# Substitution by substitution: a minibinder against a WGR domain protein

The target is a WGR domain-containing protein from Gammaproteobacteria, and the sequence used here may be just one domain of it.

Target sequence: MRIYMQTPVAAGQTPRFCQLMLQRDLLGGWSLTRESGEQGRAGRIRRAHFARLDEAQAQFQQWRDKQLRLGYRIVYMEGMEMPT

The site spans strand residues D25, R34, S36 and R44 through F50, loop residues L26 and L27, and helix residues E55, Q59, W63 and K66.

The starting minibinder has 93 residues: MSEAEIRRRLRRLFKKYGKQADRFIEELKRKRKGSATRKKFRKLLREYIDNDEEAANEFLSLILGPGIDDGEEISYFEFLNNMEYYKKYAALQ

Each design makes one substitution in the best binder so far, called the reference. All structures and effects on binding are computed rather than measured, so they may be mistaken.

## Design 1: E78->G

Problem: What happens when binder E78, in helix 4, becomes glycine?

Solution: The design comes out behind the starting binder in the prediction. Neither can be placed reliably on the target, so contacts cannot explain the difference. E78 stays.

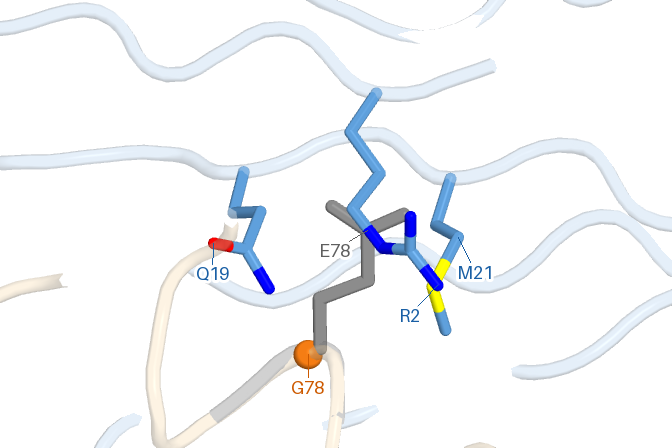
E78->G, with the old side chain in gray, the new residue in orange and target R2, Q19 and M21 in blue. Only one of the repeated predictions is pictured each time, with dashes for its possible hydrogen bonds; the text counts only contacts that most of the models share.

## Design 2: G67->D

Problem: How does aspartate fare in place of the binder's loop residue G67?

Solution: It comes out ahead in the prediction. The binder now has a credible placement, with D67 resting against target R44. A negative side chain plausibly suits this arginine-rich strand, and replacing glycine may also steady the loop. This design becomes the reference.

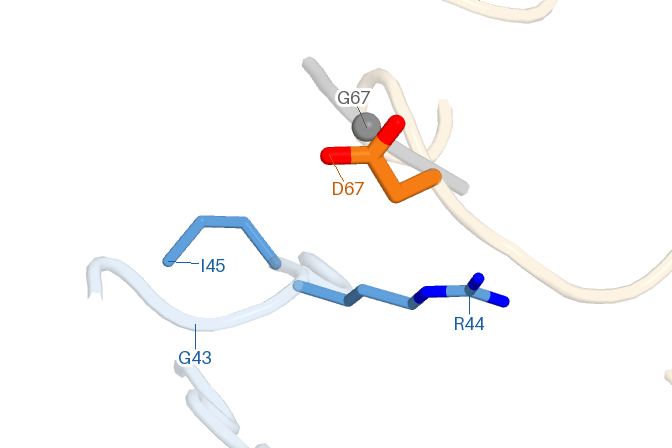
G67->D beside target G43, R44 and I45.

## Design 3: D67->K

Problem: What if the same loop position takes lysine?

Solution: The prediction puts this design far behind. D67 lies against target R44, whereas the lysine version has no dependable placement. Repulsion from the target's arginines is a likely cause, consistent with the gain from aspartate. The reference keeps D67.

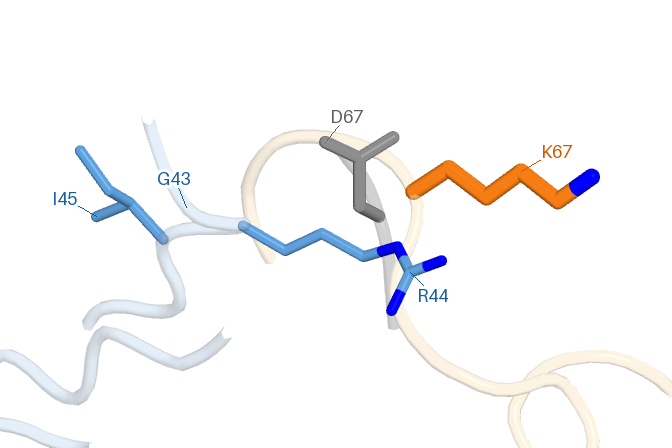
D67->K with target G43, R44 and I45.

## Design 4: N82->V

Problem: How does valine compare with N82 in binder helix 4?

Solution: Valine falls far behind in the prediction. N82 hydrogen-bonds to the backbone of target R47 and H49 and sits against A48. Valine's side chain cannot form hydrogen bonds, which may be why the modelled complex becomes uncertain. N82 stays.

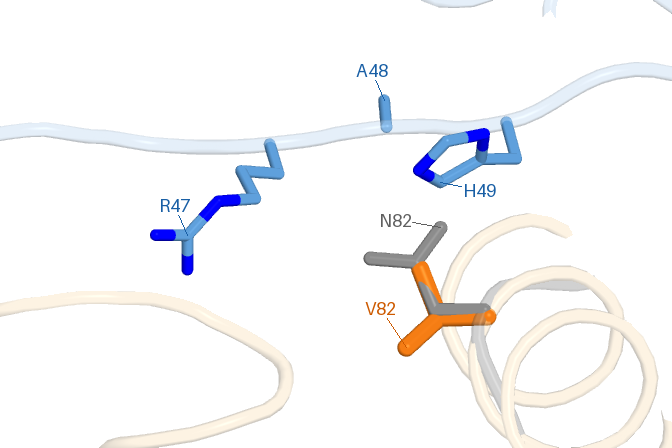
N82->V near target R47, A48 and H49.

## Design 5: E78->R

Problem: What does arginine do at position 78 of binder helix 4?

Solution: It leaves the design far behind in the prediction. In the current reference, E78 forms a salt bridge with target R46 and touches A48, while the variant finds no clear docking position. Reversing the charge probably turns an attraction into a repulsion. E78 is retained.

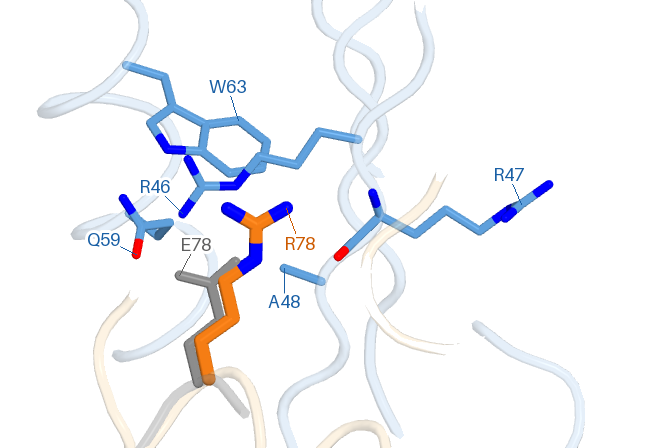
E78->R among target R46, R47, A48, Q59 and W63.

## Design 6: E72->Q

Problem: What follows when the binder's loop residue E72 becomes glutamine?

Solution: The design comes out far behind in the prediction. E72 makes salt bridges with target R34 and R46 and also leans on R46. With Q72, the binder's position is unresolved. Glutamine has nearly the same size and shape but is neutral, which points to charge as the important property. E72 stays.

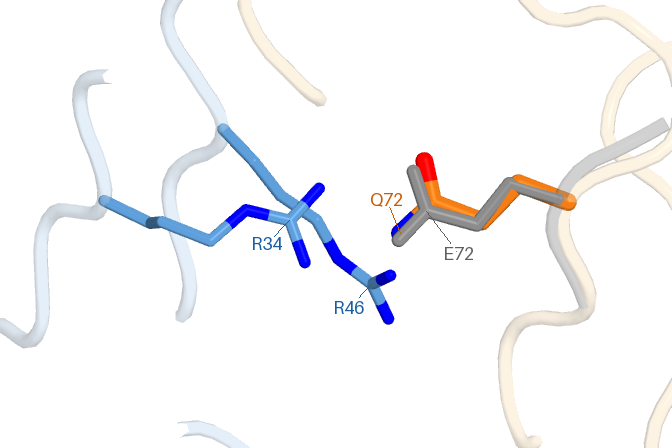
E72->Q with target R34 and R46.

## Design 7: F79->V

Problem: How does the binder fare with valine replacing F79 in helix 4?

Solution: This design moves ahead in the prediction. Neither residue keeps a consistent contact with the target, so the interface does not explain the gain. The smaller side chain might change how helix 4 settles against the rest of the binder. The new reference carries G67->D and F79->V.

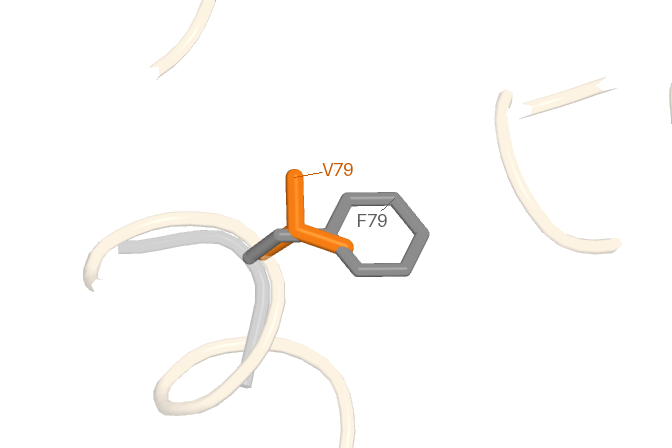
F79->V, with no target residue near enough to be shown.

## Design 8: Y85->N

Problem: What is the effect of asparagine at Y85, further along binder helix 4?

Solution: In the prediction, it lands far behind. Y85 lies against target D25, L27 and H49, and the variant has no reliable fit. A short, polar asparagine probably cannot cover the surface that the aromatic ring reaches. Y85 is kept.

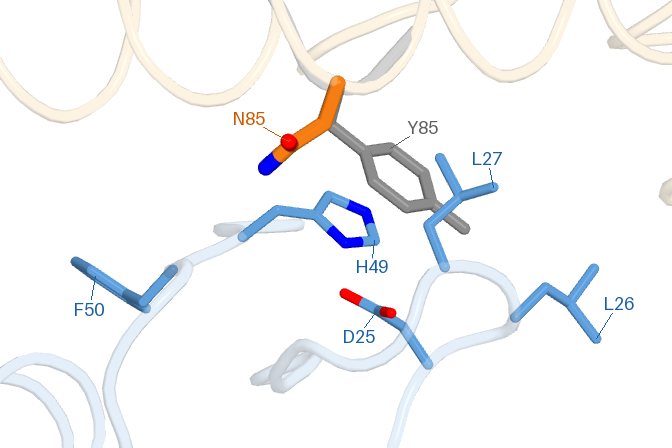
Y85->N beside target D25, L26, L27, H49 and F50.

## Design 9: L62->P

Problem: What happens when L62 in binder helix 3 becomes proline?

Solution: Proline comes out far behind in the prediction. The backbone of L62 hydrogen-bonds to target R47, but no convincing complex emerges with P62. Proline lacks a backbone NH and tends to disrupt helices, so it may distort the segment that meets R47. Losing the leucine side chain could matter too. L62 stays.

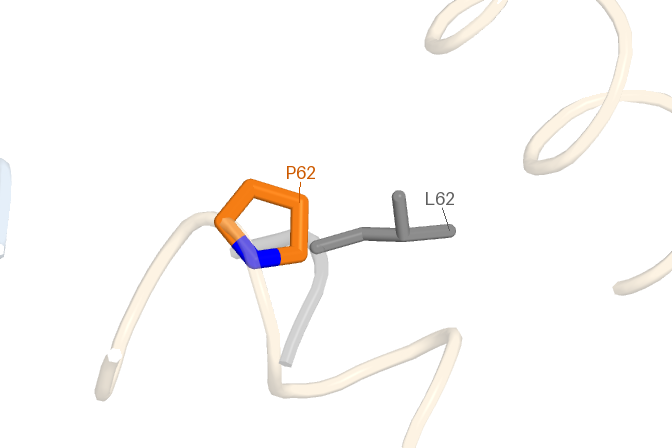
L62->P, with no target residue within drawing range.

## Design 10: E72->A

Problem: How does alanine do at the binder's loop position 72?

Solution: It trails far behind the reference in the prediction. Alanine cannot reproduce the salt bridges from E72 to target R34 and R46, and the binder's placement becomes doubtful. Both glutamine and alanine remove the carboxylate, strengthening the inference that this position needs negative charge. E72 remains.

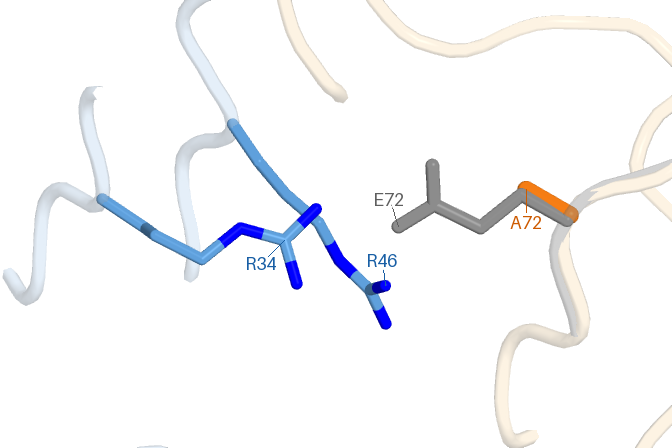
E72->A near target R34 and R46.

## Design 11: N82->Y

Problem: What if N82 in binder helix 4 becomes tyrosine?

Solution: The prediction places it far behind. N82 contacts target A48 and hydrogen-bonds to the backbone of R47 and H49, whereas Y82 yields no trustworthy arrangement. Tyrosine can hydrogen-bond, but its hydroxyl sits at the far end of a bulky ring. Together with the valine result, this suggests that a compact amide fits the strand's edge. N82 stays.

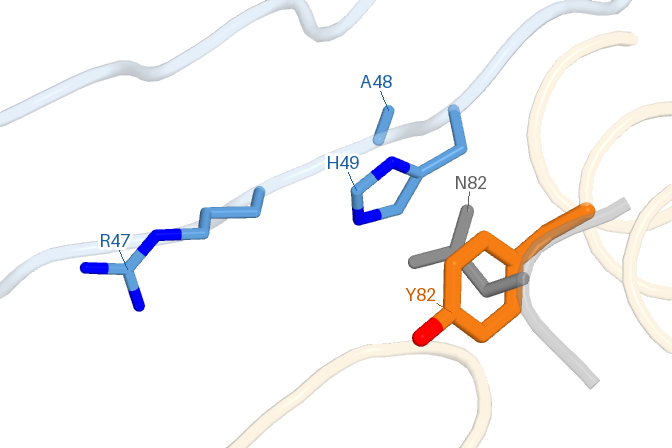
N82->Y with target R47, A48 and H49.

## Design 12: L64->A

Problem: How does alanine compare with L64 in binder helix 3?

Solution: Alanine ends up far behind in the prediction. L64 shares a backbone-to-backbone hydrogen bond with target R47, and the variant cannot be positioned with confidence. Alanine has the same backbone groups, so that bond alone does not explain the loss. The leucine side chain may help hold this segment in shape. L64 is retained.

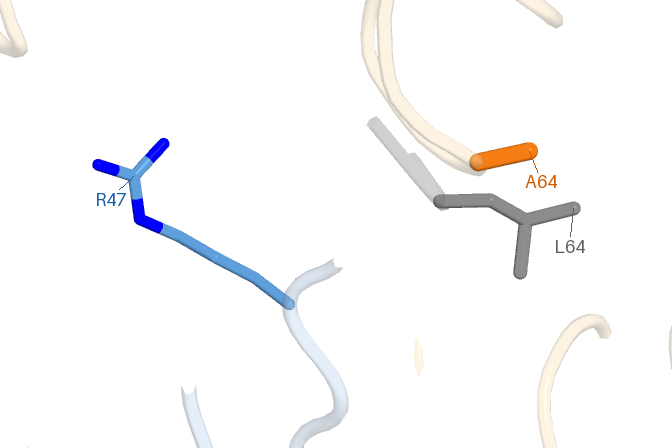
L64->A beside target R47.

## Design 13: L62->F

Problem: What does phenylalanine do at position 62 of binder helix 3?

Solution: This design comes out far behind in the prediction. The reference hydrogen-bonds to target R47 through the L62 backbone, while the variant lacks a settled position. Phenylalanine is hydrophobic and compatible with helices, so helix breaking cannot account for both results here. Leucine's particular shape may be what positions the backbone. L62 stays.

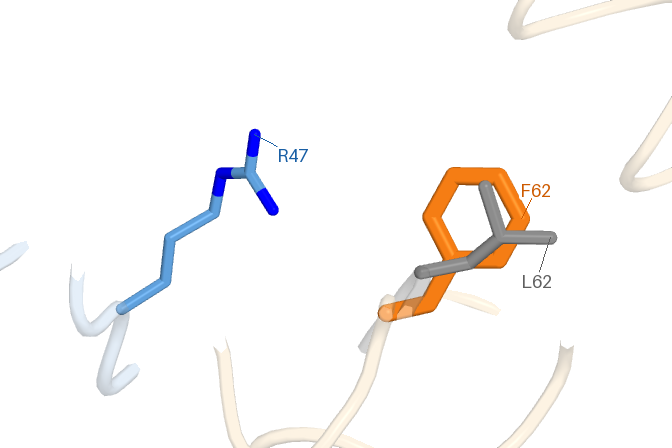
L62->F with target R47.

## Design 14: S61->Q

Problem: How does glutamine fare in place of S61 in binder helix 3?

Solution: It falls behind in the prediction. Serine and glutamine both only graze target R47. Elsewhere, binder P66 gains a contact with target I45, so the contacts offer no clear reason for the decline. An added contact does not guarantee a better design. S61 is kept.

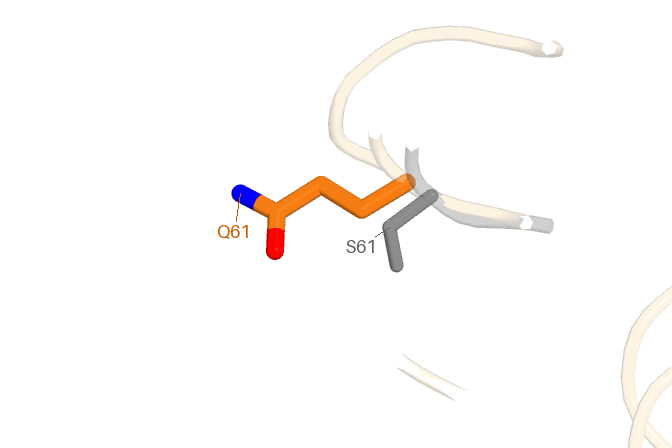
S61->Q, with no target residue close enough to appear.

## Design 15: P66->R

Problem: What happens when the binder's loop residue P66 becomes arginine?

Solution: Arginine drops the design far behind in the prediction. P66 just brushes target I45 and R47, and with R66 the docking becomes uncertain. The added positive charge probably sits poorly beside target R44, R46 and R47. The reference is unchanged.

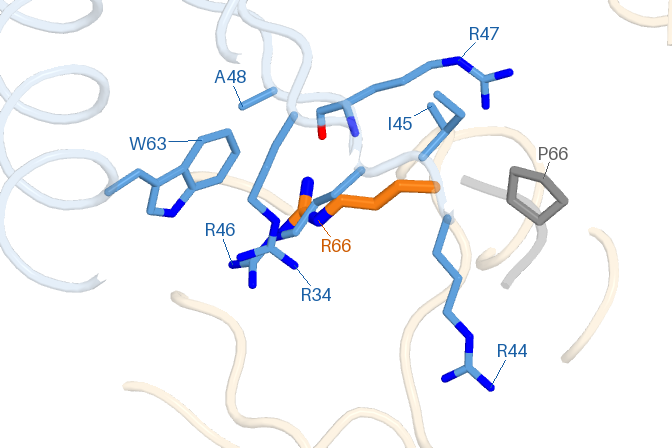
P66->R among target R34, R44, I45, R46, R47, A48 and W63.

## Design 16: P66->E

Problem: What happens when the same proline becomes glutamate?

Solution: The design comes out ahead in the prediction. In place of proline's glancing contacts, the backbone of E66 hydrogen-bonds to target R44 and to the backbone of I45. Its neighbours gain too. The binder's S61 backbone now hydrogen-bonds to target R47, and binder D67 engages target R34 through both a backbone hydrogen bond and a salt bridge.

Removing proline may let the loop align with the target strand. Arginine also removes proline, however, so that freedom alone is not enough, and the negative charge probably helps even without a salt bridge of its own. P66->E is carried forward.

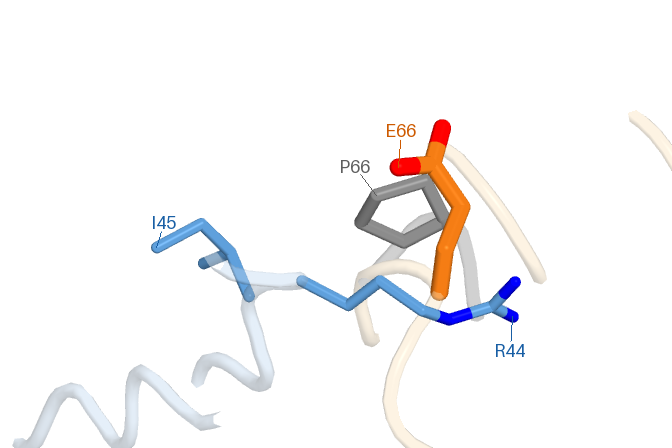
P66->E beside target R44 and I45.

## The resulting binder

The best design combines P66->E, G67->D and F79->V. It comes out far ahead of the start in the prediction, with moderate confidence in the modelled interface.

Final sequence: MSEAEIRRRLRRLFKKYGKQADRFIEELKRKRKGSATRKKFRKLLREYIDNDEEAANEFLSLILGEDIDDGEEISYFEVLNNMEYYKKYAALQ

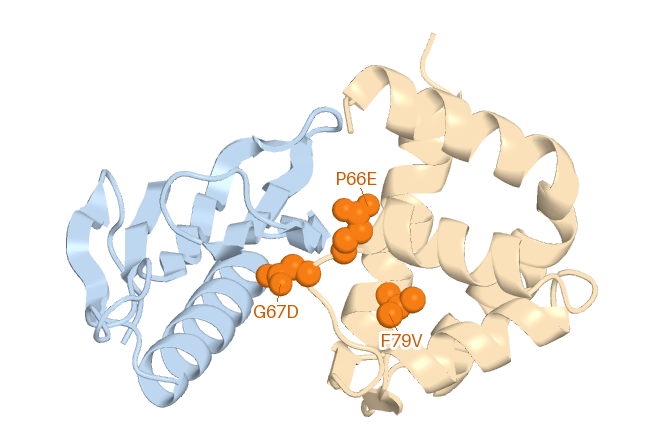
The whole final complex, with the target in pale blue, the binder in pale orange and the side chains from P66->E, G67->D and F79->V as orange spheres.

## What this target wants from a binder

The predictions favor negative charge facing the target's arginines. In the final model, binder D67 forms a salt bridge with target R34, hydrogen-bonds to S36 and lies along R44 through R46. Binder E72 pairs with target R34, R46 and K66, while binder E78 pairs with target R46.

They also favor a backbone shaped to meet the target strand. Binder S61, L62 and L64 hydrogen-bond to target R47 through their backbones, and binder E66 and D67 pair with the backbone of target I45. Side chains still seem to matter here: serine at 61, leucine at 62 and 64, and glutamate at 66 are the best of those tried.

Binder helix 4 adds a compact amide, N82, for the target's backbone and an aromatic ring, Y85, for target D25, L27 and H49. Valine is preferred to phenylalanine at binder position 79, despite making no lasting target contact. Binder I68, F77, Y86, K88, Y89 and L92 also touch the target, although no substitution tests them.

The predictions argue against positive charge at binder positions 66, 67 and 78, against neutralizing E72, against exchanging N82 for a hydrophobic or bulky residue, and against shrinking Y85. They also suggest caution with the leucines at 62 and 64, since a residue that meets the target only through its backbone may still need its side chain.